# Designing a nanobody against a Bacteroidota lipocalin-like protein

The target is a lipocalin-like domain-containing protein from Bacteroidota.

Target sequence, possibly a single domain of the protein: MSNSLVGQWRADVNDNSTMNLYGDIIMEFQPNGNLIYTVFEEGNKSIIYLNYEIVDNYLITDQPSEPKKEITAFRLVDSTLELNYDGNKSVFIRIK

Starting nanobody, numbered sequentially along the chain: EVQLVESGGGLVQPGGSLRLSCAASGGTISTYVIGWFRQAPGKEREFVAAIRVSRGATAYADSVKGRFTISADNSKNTAYLQMNSLKPEDTAVYYCAKMGILPFSDWGQGTLVTVSS

Here is the predicted structure of the unmutated complex.
Amino acid sequence: MSNSLVGQWRADVNDNSTMNLYGDIIMEFQPNGNLIYTVFEEGNKSIIYLNYEIVDNYLITDQPSEPKKEITAFRLVDSTLELNYDGNKSVFIRIK
Amino acid sequence: EVQLVESGGGLVQPGGSLRLSCAASGGTISTYVIGWFRQAPGKEREFVAAIRVSRGATAYADSVKGRFTISADNSKNTAYLQMNSLKPEDTAVYYCAKMGILPFSDWGQGTLVTVSS
Repeated sequence: MSNSLVGQWRADVNDNSTMNLYGDIIMEFQPNGNLIYTVFEEGNKSIIYLNYEIVDNYLITDQPSEPKKEITAFRLVDSTLELNYDGNKSVFIRIK
Repeated sequence: EVQLVESGGGLVQPGGSLRLSCAASGGTISTYVIGWFRQAPGKEREFVAAIRVSRGATAYADSVKGRFTISADNSKNTAYLQMNSLKPEDTAVYYCAKMGILPFSDWGQGTLVTVSS
């Protein structure tokens, strides 16, 4: 069963806070509960694999190697995803 | 595998200052975003500050802007949180973490900061 986050999201190049602090990032939310977090930096890419679930407007993630669930609030407006981790805000645009 | 150890907490009077340290081992902080978070008794954990070490880019929670400064020293593989003009509401256990947009499981053990007269 698909959920509202399924697909690919890229850090919004027009949001200076997100780009300056976090840089070029793609998140892929798969229907099976896998989250693929890819960071692109200086010709390299780093991939982090997470599990995720959604409860209301909260994204719950954990990293399988050391499971500790983390909770991030999210807000969807059209093709824009805003994440808020305990006051740390970032902005993504859907690309698939 | 990166391990993070916080230090520098303690008891301080309102208006005072403390500097917290987040020392990393098993990895190099220059490639990370290091964040500070805090949790007061009976409250939810909240974001305090973050630094992208390679670029020096920073972010701060509104409640600490102008009072707290995050920094890093690559030669010591350590990030710092300079806390000035401390208030009782800054009382909390402070945690550092390796982070991206989402928090990852690389958290320190926490260091207690108590601000009271």

All structures and binding effects described here are computed, and none has been measured in the laboratory.

## The CDR2 and CDR3 loops

Round 1 combines R55N, I101V and L102I, and ranks lower in the prediction than its parent, the best design so far. In the parent, Arg55 hydrogen-bonds to the backbone of target Met19, while Ile101 and Leu102 cover a largely hydrophobic patch that includes target Tyr22, Met27 and Tyr37. The variant cannot be placed reliably, so its contacts offer no explanation.

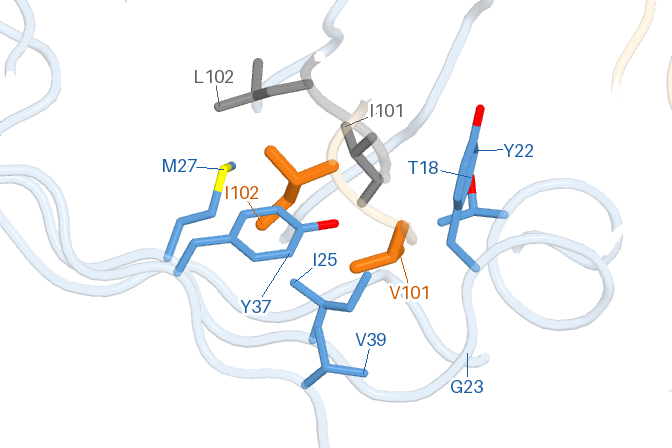
I101V and L102I overlaid on the parent's pose near target Tyr22, Met27 and Tyr37, with old side chains gray, new ones orange and target residues blue. These views use one predicted model apiece and draw its polar contacts as dashes; a bond that most other predictions lack is treated as absent in the text.

With A57S, F104W and S105R in round 2, predicted affinity decreases. These edits replace residues that meet target Asn20, Tyr37 and Gln63, respectively. The new pose is uncertain, and no single edit can be blamed.

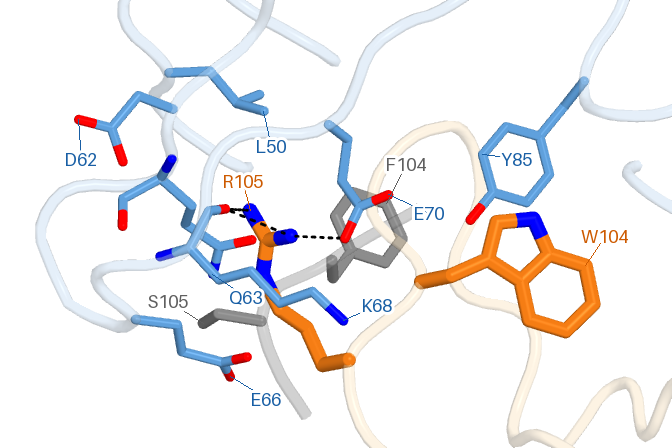
S105R and F104W near target Gln63, Glu66 and Glu70.

Round 3 introduces M99R, P103T and S105R, and comes out far ahead in the prediction. The pose shifts. Where Met99 only grazed the target, Arg99 hydrogen-bonds to the backbone of target Leu21 and rests against Tyr22. Thr103 keeps proline's contacts with target Glu70 and Tyr85 and adds a backbone hydrogen bond to Glu70, plausibly because it has the amide hydrogen that proline lacks. Arg105 trades serine's hydrogen bond to target Gln63 for a salt bridge with Glu70, despite the nearby positive Lys68. The edits share the credit, and all are carried into the new parent.

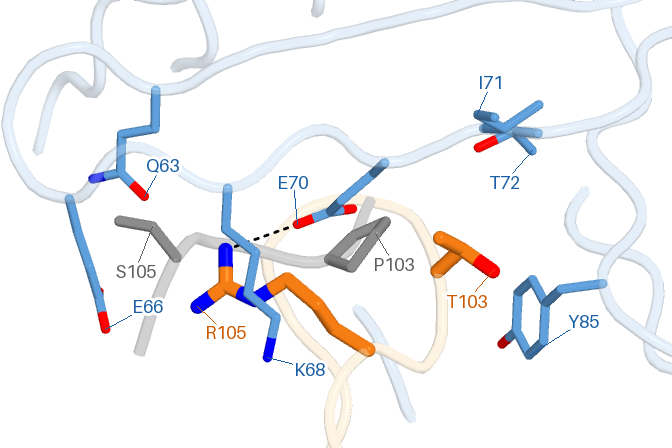
P103T and S105R beside target Lys68, Glu70 and Tyr85.

## CDR3 and neighboring CDR1

In round 4, L102E is computed to be strongly unfavorable. In the shifted pose, Leu102 lies against target Tyr37 and Thr61. Glutamate keeps the backbone hydrogen bonds and adds a side-chain bond to Thr61, but loses Tyr37 and sits close to target Glu70. Charge repulsion and lost hydrophobic contact probably outweigh the added bond.

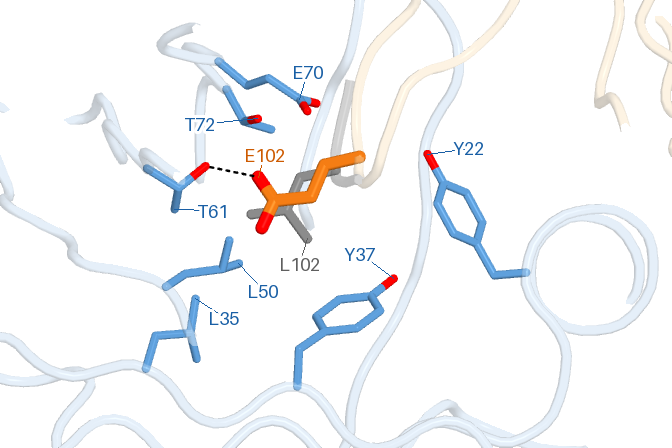
L102E among target Tyr37, Thr61 and Glu70.

Predicted affinity decreases sharply with T103G in round 5. The backbone bond to target Glu70 survives, but side-chain packing against Glu70 and Tyr85 disappears, and the binder's Phe104 also leaves Tyr85. The backbone bond alone appears insufficient.

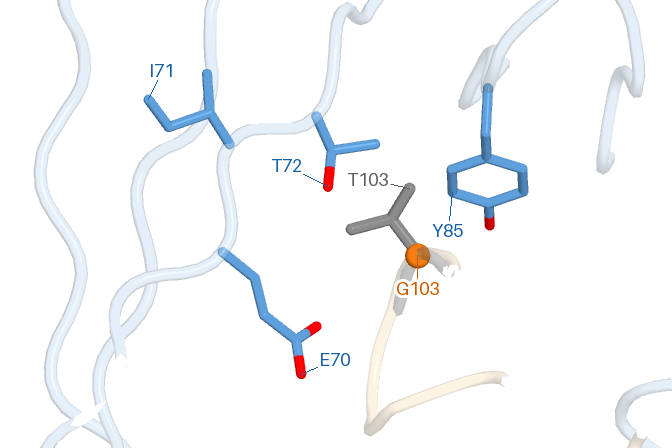
T103G beside target Glu70 and Tyr85.

Round 6 tests V33I in CDR1, which comes out behind in the prediction. Val33 only brushes target Leu21, whereas isoleucine reaches Tyr22. However, the binder's Thr58 and Arg99 lose their hydrogen bonds to target Asn20 and Leu21. Although its Arg52 gains a bond to Leu21, the extra bulk may unsettle the neighboring contacts.

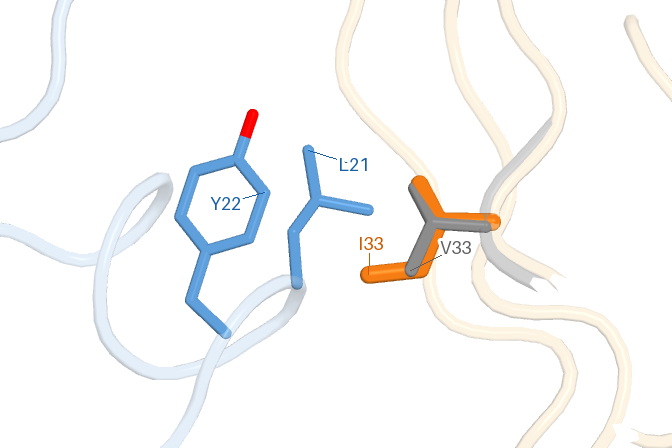
V33I next to target Leu21 and Tyr22.

The I101F edit of round 7 lowers predicted affinity. Ile101 touches target Tyr37 and Leu50. Phenylalanine keeps both, extends to Ile48 and Gln63, and adds a backbone hydrogen bond to Tyr37. These richer contacts do not explain the decline.

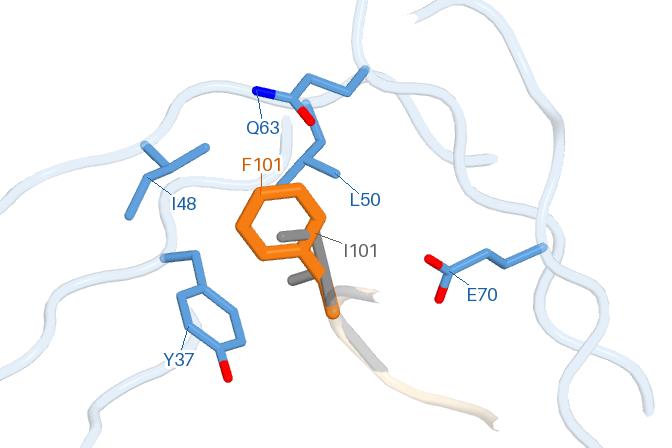
I101F among target Tyr37, Ile48, Leu50 and Gln63.

Round 8 brings G100L, L102K and T103L together, and the model ranks them far lower. No dependable pose emerges. The edits add bulk near target Glu70 and put a charge where leucine met target Tyr37, and either could contribute.

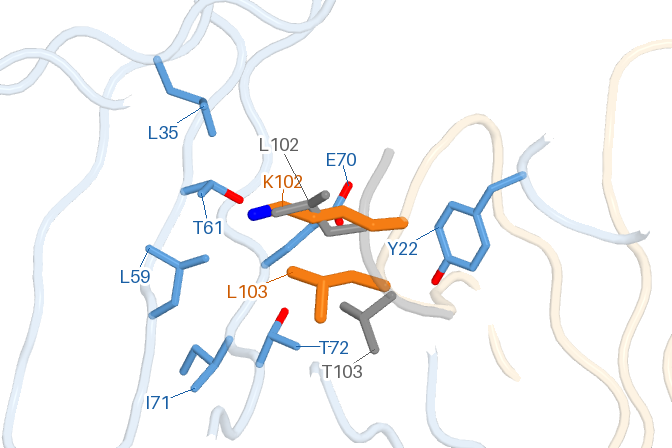
L102K and T103L overlaid on the parent's pose near target Tyr22, Thr61 and Glu70.

For round 9, V33L, A50W and T103I are computed to be highly unfavorable, with the binding position unresolved. The parent's small Ala50 already touches target Leu21, so tryptophan may crowd it, but that edit is not tested alone.

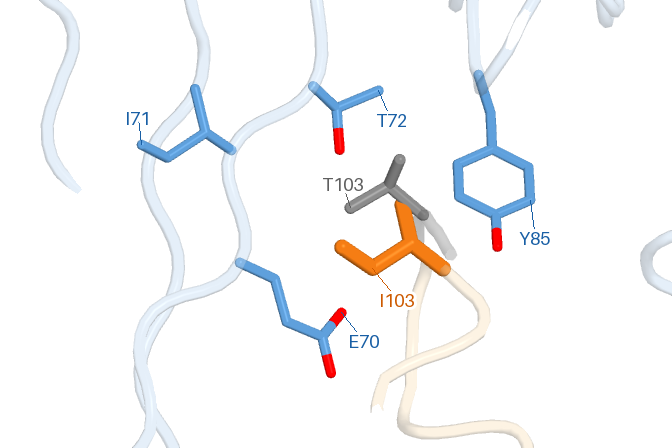
T103I near target Glu70, Thr72 and Tyr85.

## Around target Glu70

G100F, in round 10, falls far behind in the prediction. Gly100 makes only glancing contact with target Glu70. Phenylalanine presses against that residue, while the binder's Arg105 stops packing there and its Arg52 loses contact with target Leu21. The loop may need glycine's small size or backbone freedom.

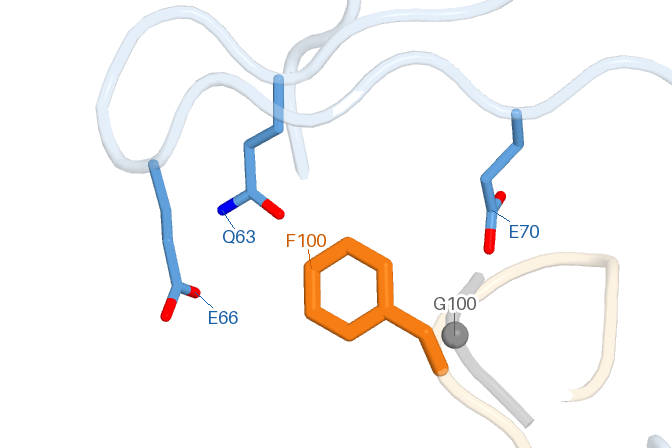
G100F near target Gln63, Glu66 and Glu70.

Round 11 makes the edit T103F, and predicted affinity drops steeply. The backbone bond to target Glu70 remains, but the ring meets Thr72 instead of Tyr85, and the binder's Phe104 loses Tyr85 as well. An aromatic side chain seems too large to preserve this arrangement.

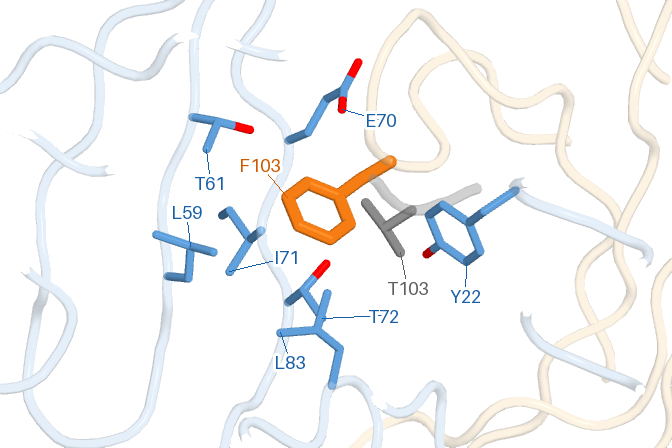
T103F near target Glu70, Thr72 and Leu83.

In round 12, R99M, T103E and F104W together rank far lower in the prediction, without a trustworthy pose. Methionine cannot supply arginine's hydrogen bond to target Leu21, and glutamate replaces a residue that touches the acidic target Glu70. Both are plausible costs, though neither is isolated.

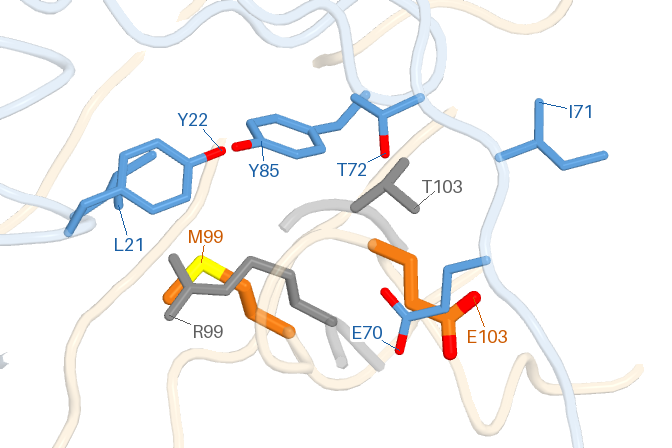
T103E and R99M near target Leu21, Tyr22 and Glu70.

R105Y is computed to be unfavorable in round 13. Tyrosine still lies against target Lys68 and removes the like-charge pairing there, but gives up the salt bridge and packing with Glu70. The attraction to Glu70 apparently matters more than relief from Lys68.

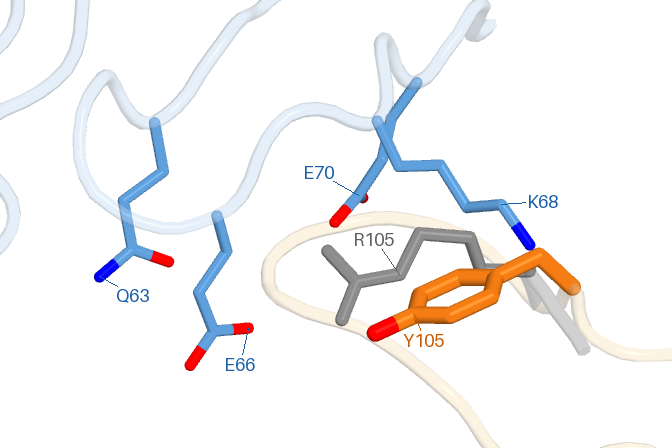
R105Y beside target Lys68 and Glu70.

Round 14 combines Y32D, R55S and T103S, leaving predicted affinity essentially unchanged, and the parent is retained. Position 32 has no lasting target contact before or after. Ser55 loses arginine's salt bridge to target Glu41, and several framework contacts with target Asp86 vanish. Ser103 leaves target Tyr85 but keeps the backbone bond to Glu70 and hydrogen-bonds to Thr72. A small hydroxyl side chain seems acceptable here, although gains and losses may cancel.

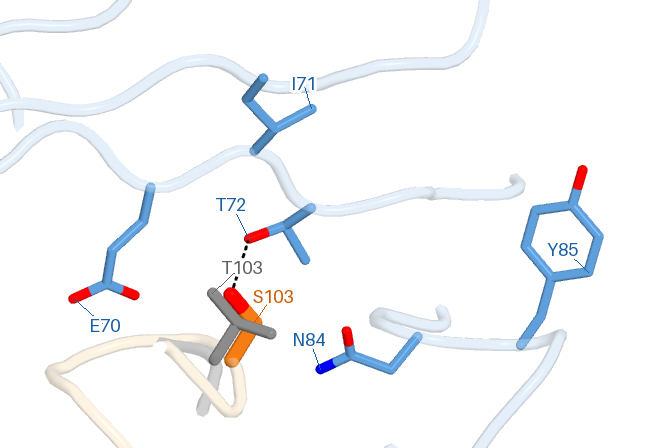
T103S beside target Glu70, Thr72 and Tyr85.

With R55P, I101V and F104L, round 15 comes out far behind in the prediction. Proline cannot form the salt bridge to target Glu41, and the other edits shrink side chains that meet target Tyr37, Leu50 and Tyr85. Without a reliable pose, the cause stays open.

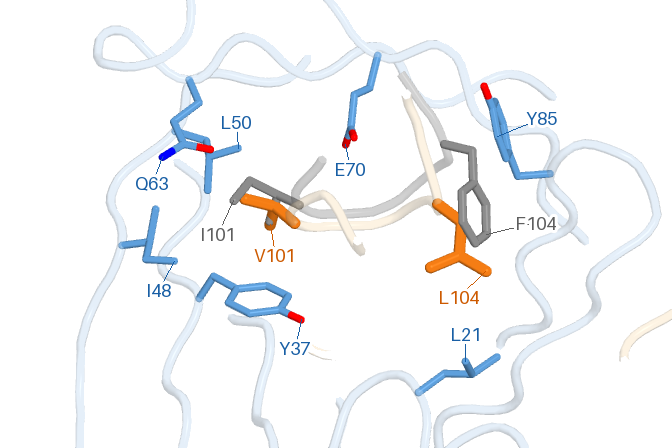
I101V and F104L near target Tyr37, Leu50 and Tyr85.

## CDR1, CDR2 and the CDR3 contact strip

Round 16 tests Y32W, and predicted affinity increases. Neither tyrosine nor tryptophan holds a steady target contact, and the binder's Asp106 loses a salt bridge with target Lys68. The contacts therefore do not explain the gain, though an effect on loop shape is conceivable. Trp32 is carried into the new parent.

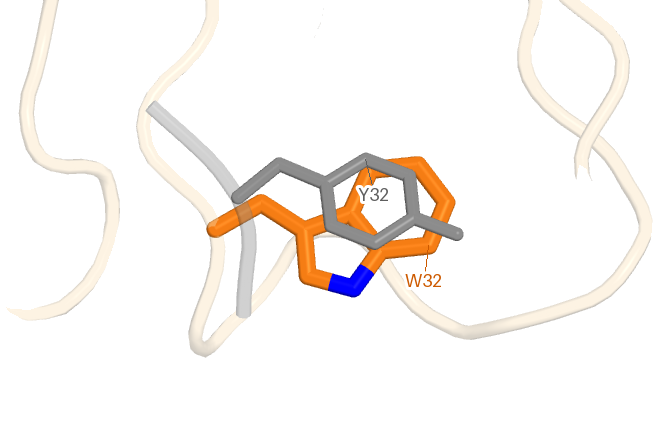
Y32W, with no target residue close enough to be drawn.

In round 17, R52I is computed to be strongly unfavorable. Arg52 lies along target Asn20 and Leu21 and forms a salt bridge with Glu41, and isoleucine keeps none of this. The framework also loses hydrogen bonds to target Tyr85 and Asp86, suggesting that arginine's reach and charge help position the whole nanobody.

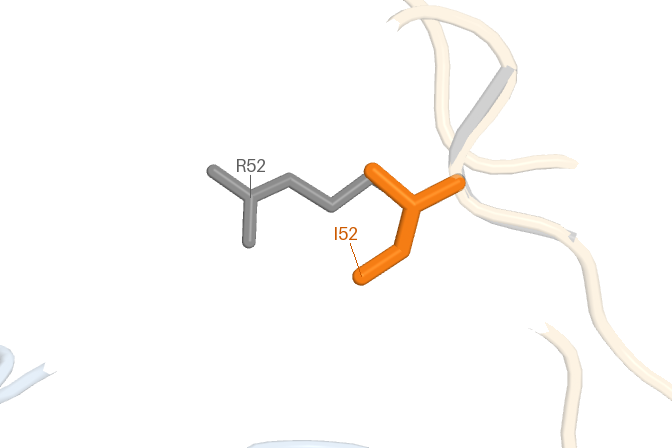
R52I, with the old binder overlaid on the new pose and no target residue close enough to be drawn.

T103I, alone in round 18, ranks far lower in the prediction. In the current parent, Thr103 bonds to target Glu70 through both backbone and side chain. Isoleucine keeps the backbone bond and the packing, and adds target Thr72, but has no hydroxyl. The binder's Arg45 also loses its bond to target Tyr85. Taken with the serine variant, this points to a preference for a small hydrogen-bonding side chain.

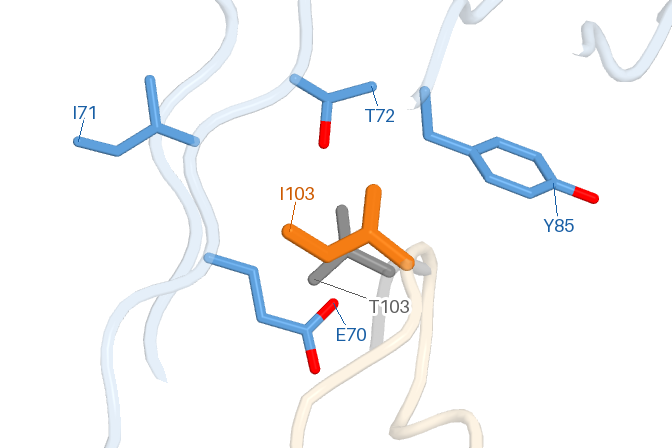
T103I among target Glu70, Thr72 and Tyr85.

Round 19 applies R99L, L102H and R105G, and predicted affinity decreases. Leu99 still touches target Tyr22 but loses the bond to Leu21. His102 hydrogen-bonds to target Thr61 while giving up leucine's contacts with Tyr37 and Leu83. Gly105 lets go of target Lys68 and Glu70. The new contacts seem not to repay these combined losses.

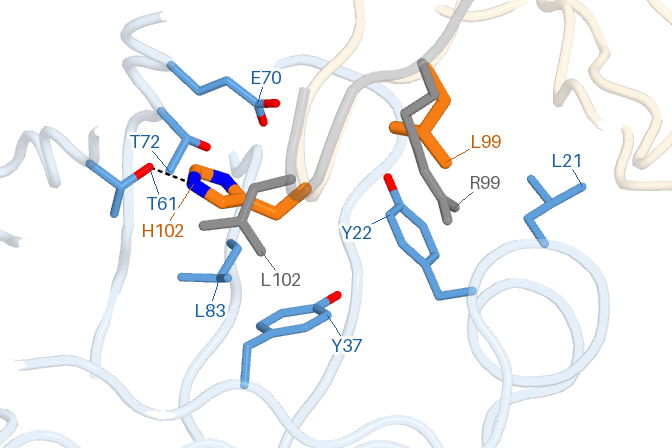
L102H and R99L near target Leu21, Tyr22, Tyr37 and Thr61.

## The complete interface

The best design is the parent from round 16, carrying Y32W, M99R, P103T and S105R. It ranks far above the starting nanobody in the prediction, and its interface is modelled with confidence.

Final sequence: EVQLVESGGGLVQPGGSLRLSCAASGGTISTWVIGWFRQAPGKEREFVAAIRVSRGATAYADSVKGRFTISADNSKNTAYLQMNSLKPEDTAVYYCAKRGILTFRDWGQGTLVTVSS

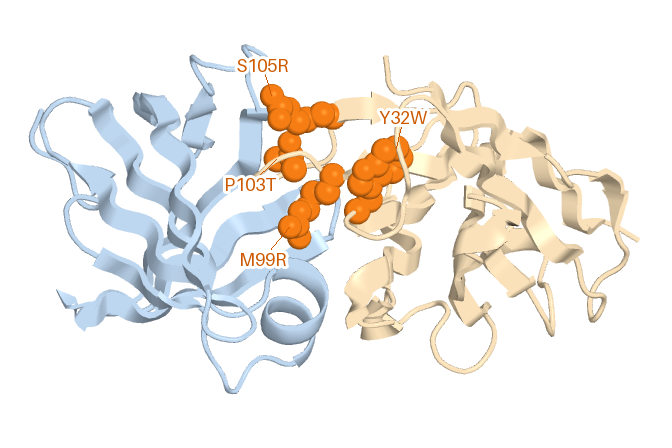
The final complex, with the target pale blue, the binder pale orange and side chains that differ from the start as orange spheres.

The predictions favor a CDR3 organized around target Glu70, with backbone hydrogen bonds from binder positions 101 to 103, a small hydroxyl side chain at 103 and a positive arginine at 105. Beside it, the aliphatic Ile101 and Leu102 suit the hydrophobic surface of target Tyr37, Ile48, Leu50 and Leu83.

At target Asn20, Leu21 and Tyr22, the favored binder residues are the long, hydrogen-bonding Arg52 and Arg99, with Arg52 also pairing with target Glu41. Framework residues Phe37, Arg45 and Phe47 hold the target's Tyr85 to Asn88 segment, although they are never edited. Tryptophan is favored over tyrosine at binder position 32, for reasons that remain unclear.

The predictions disfavor negative charge at binder position 102, added bulk at 33, 100 or 101, glycine or a large hydrophobic residue at 103, and loss of the arginine at 52 or 105.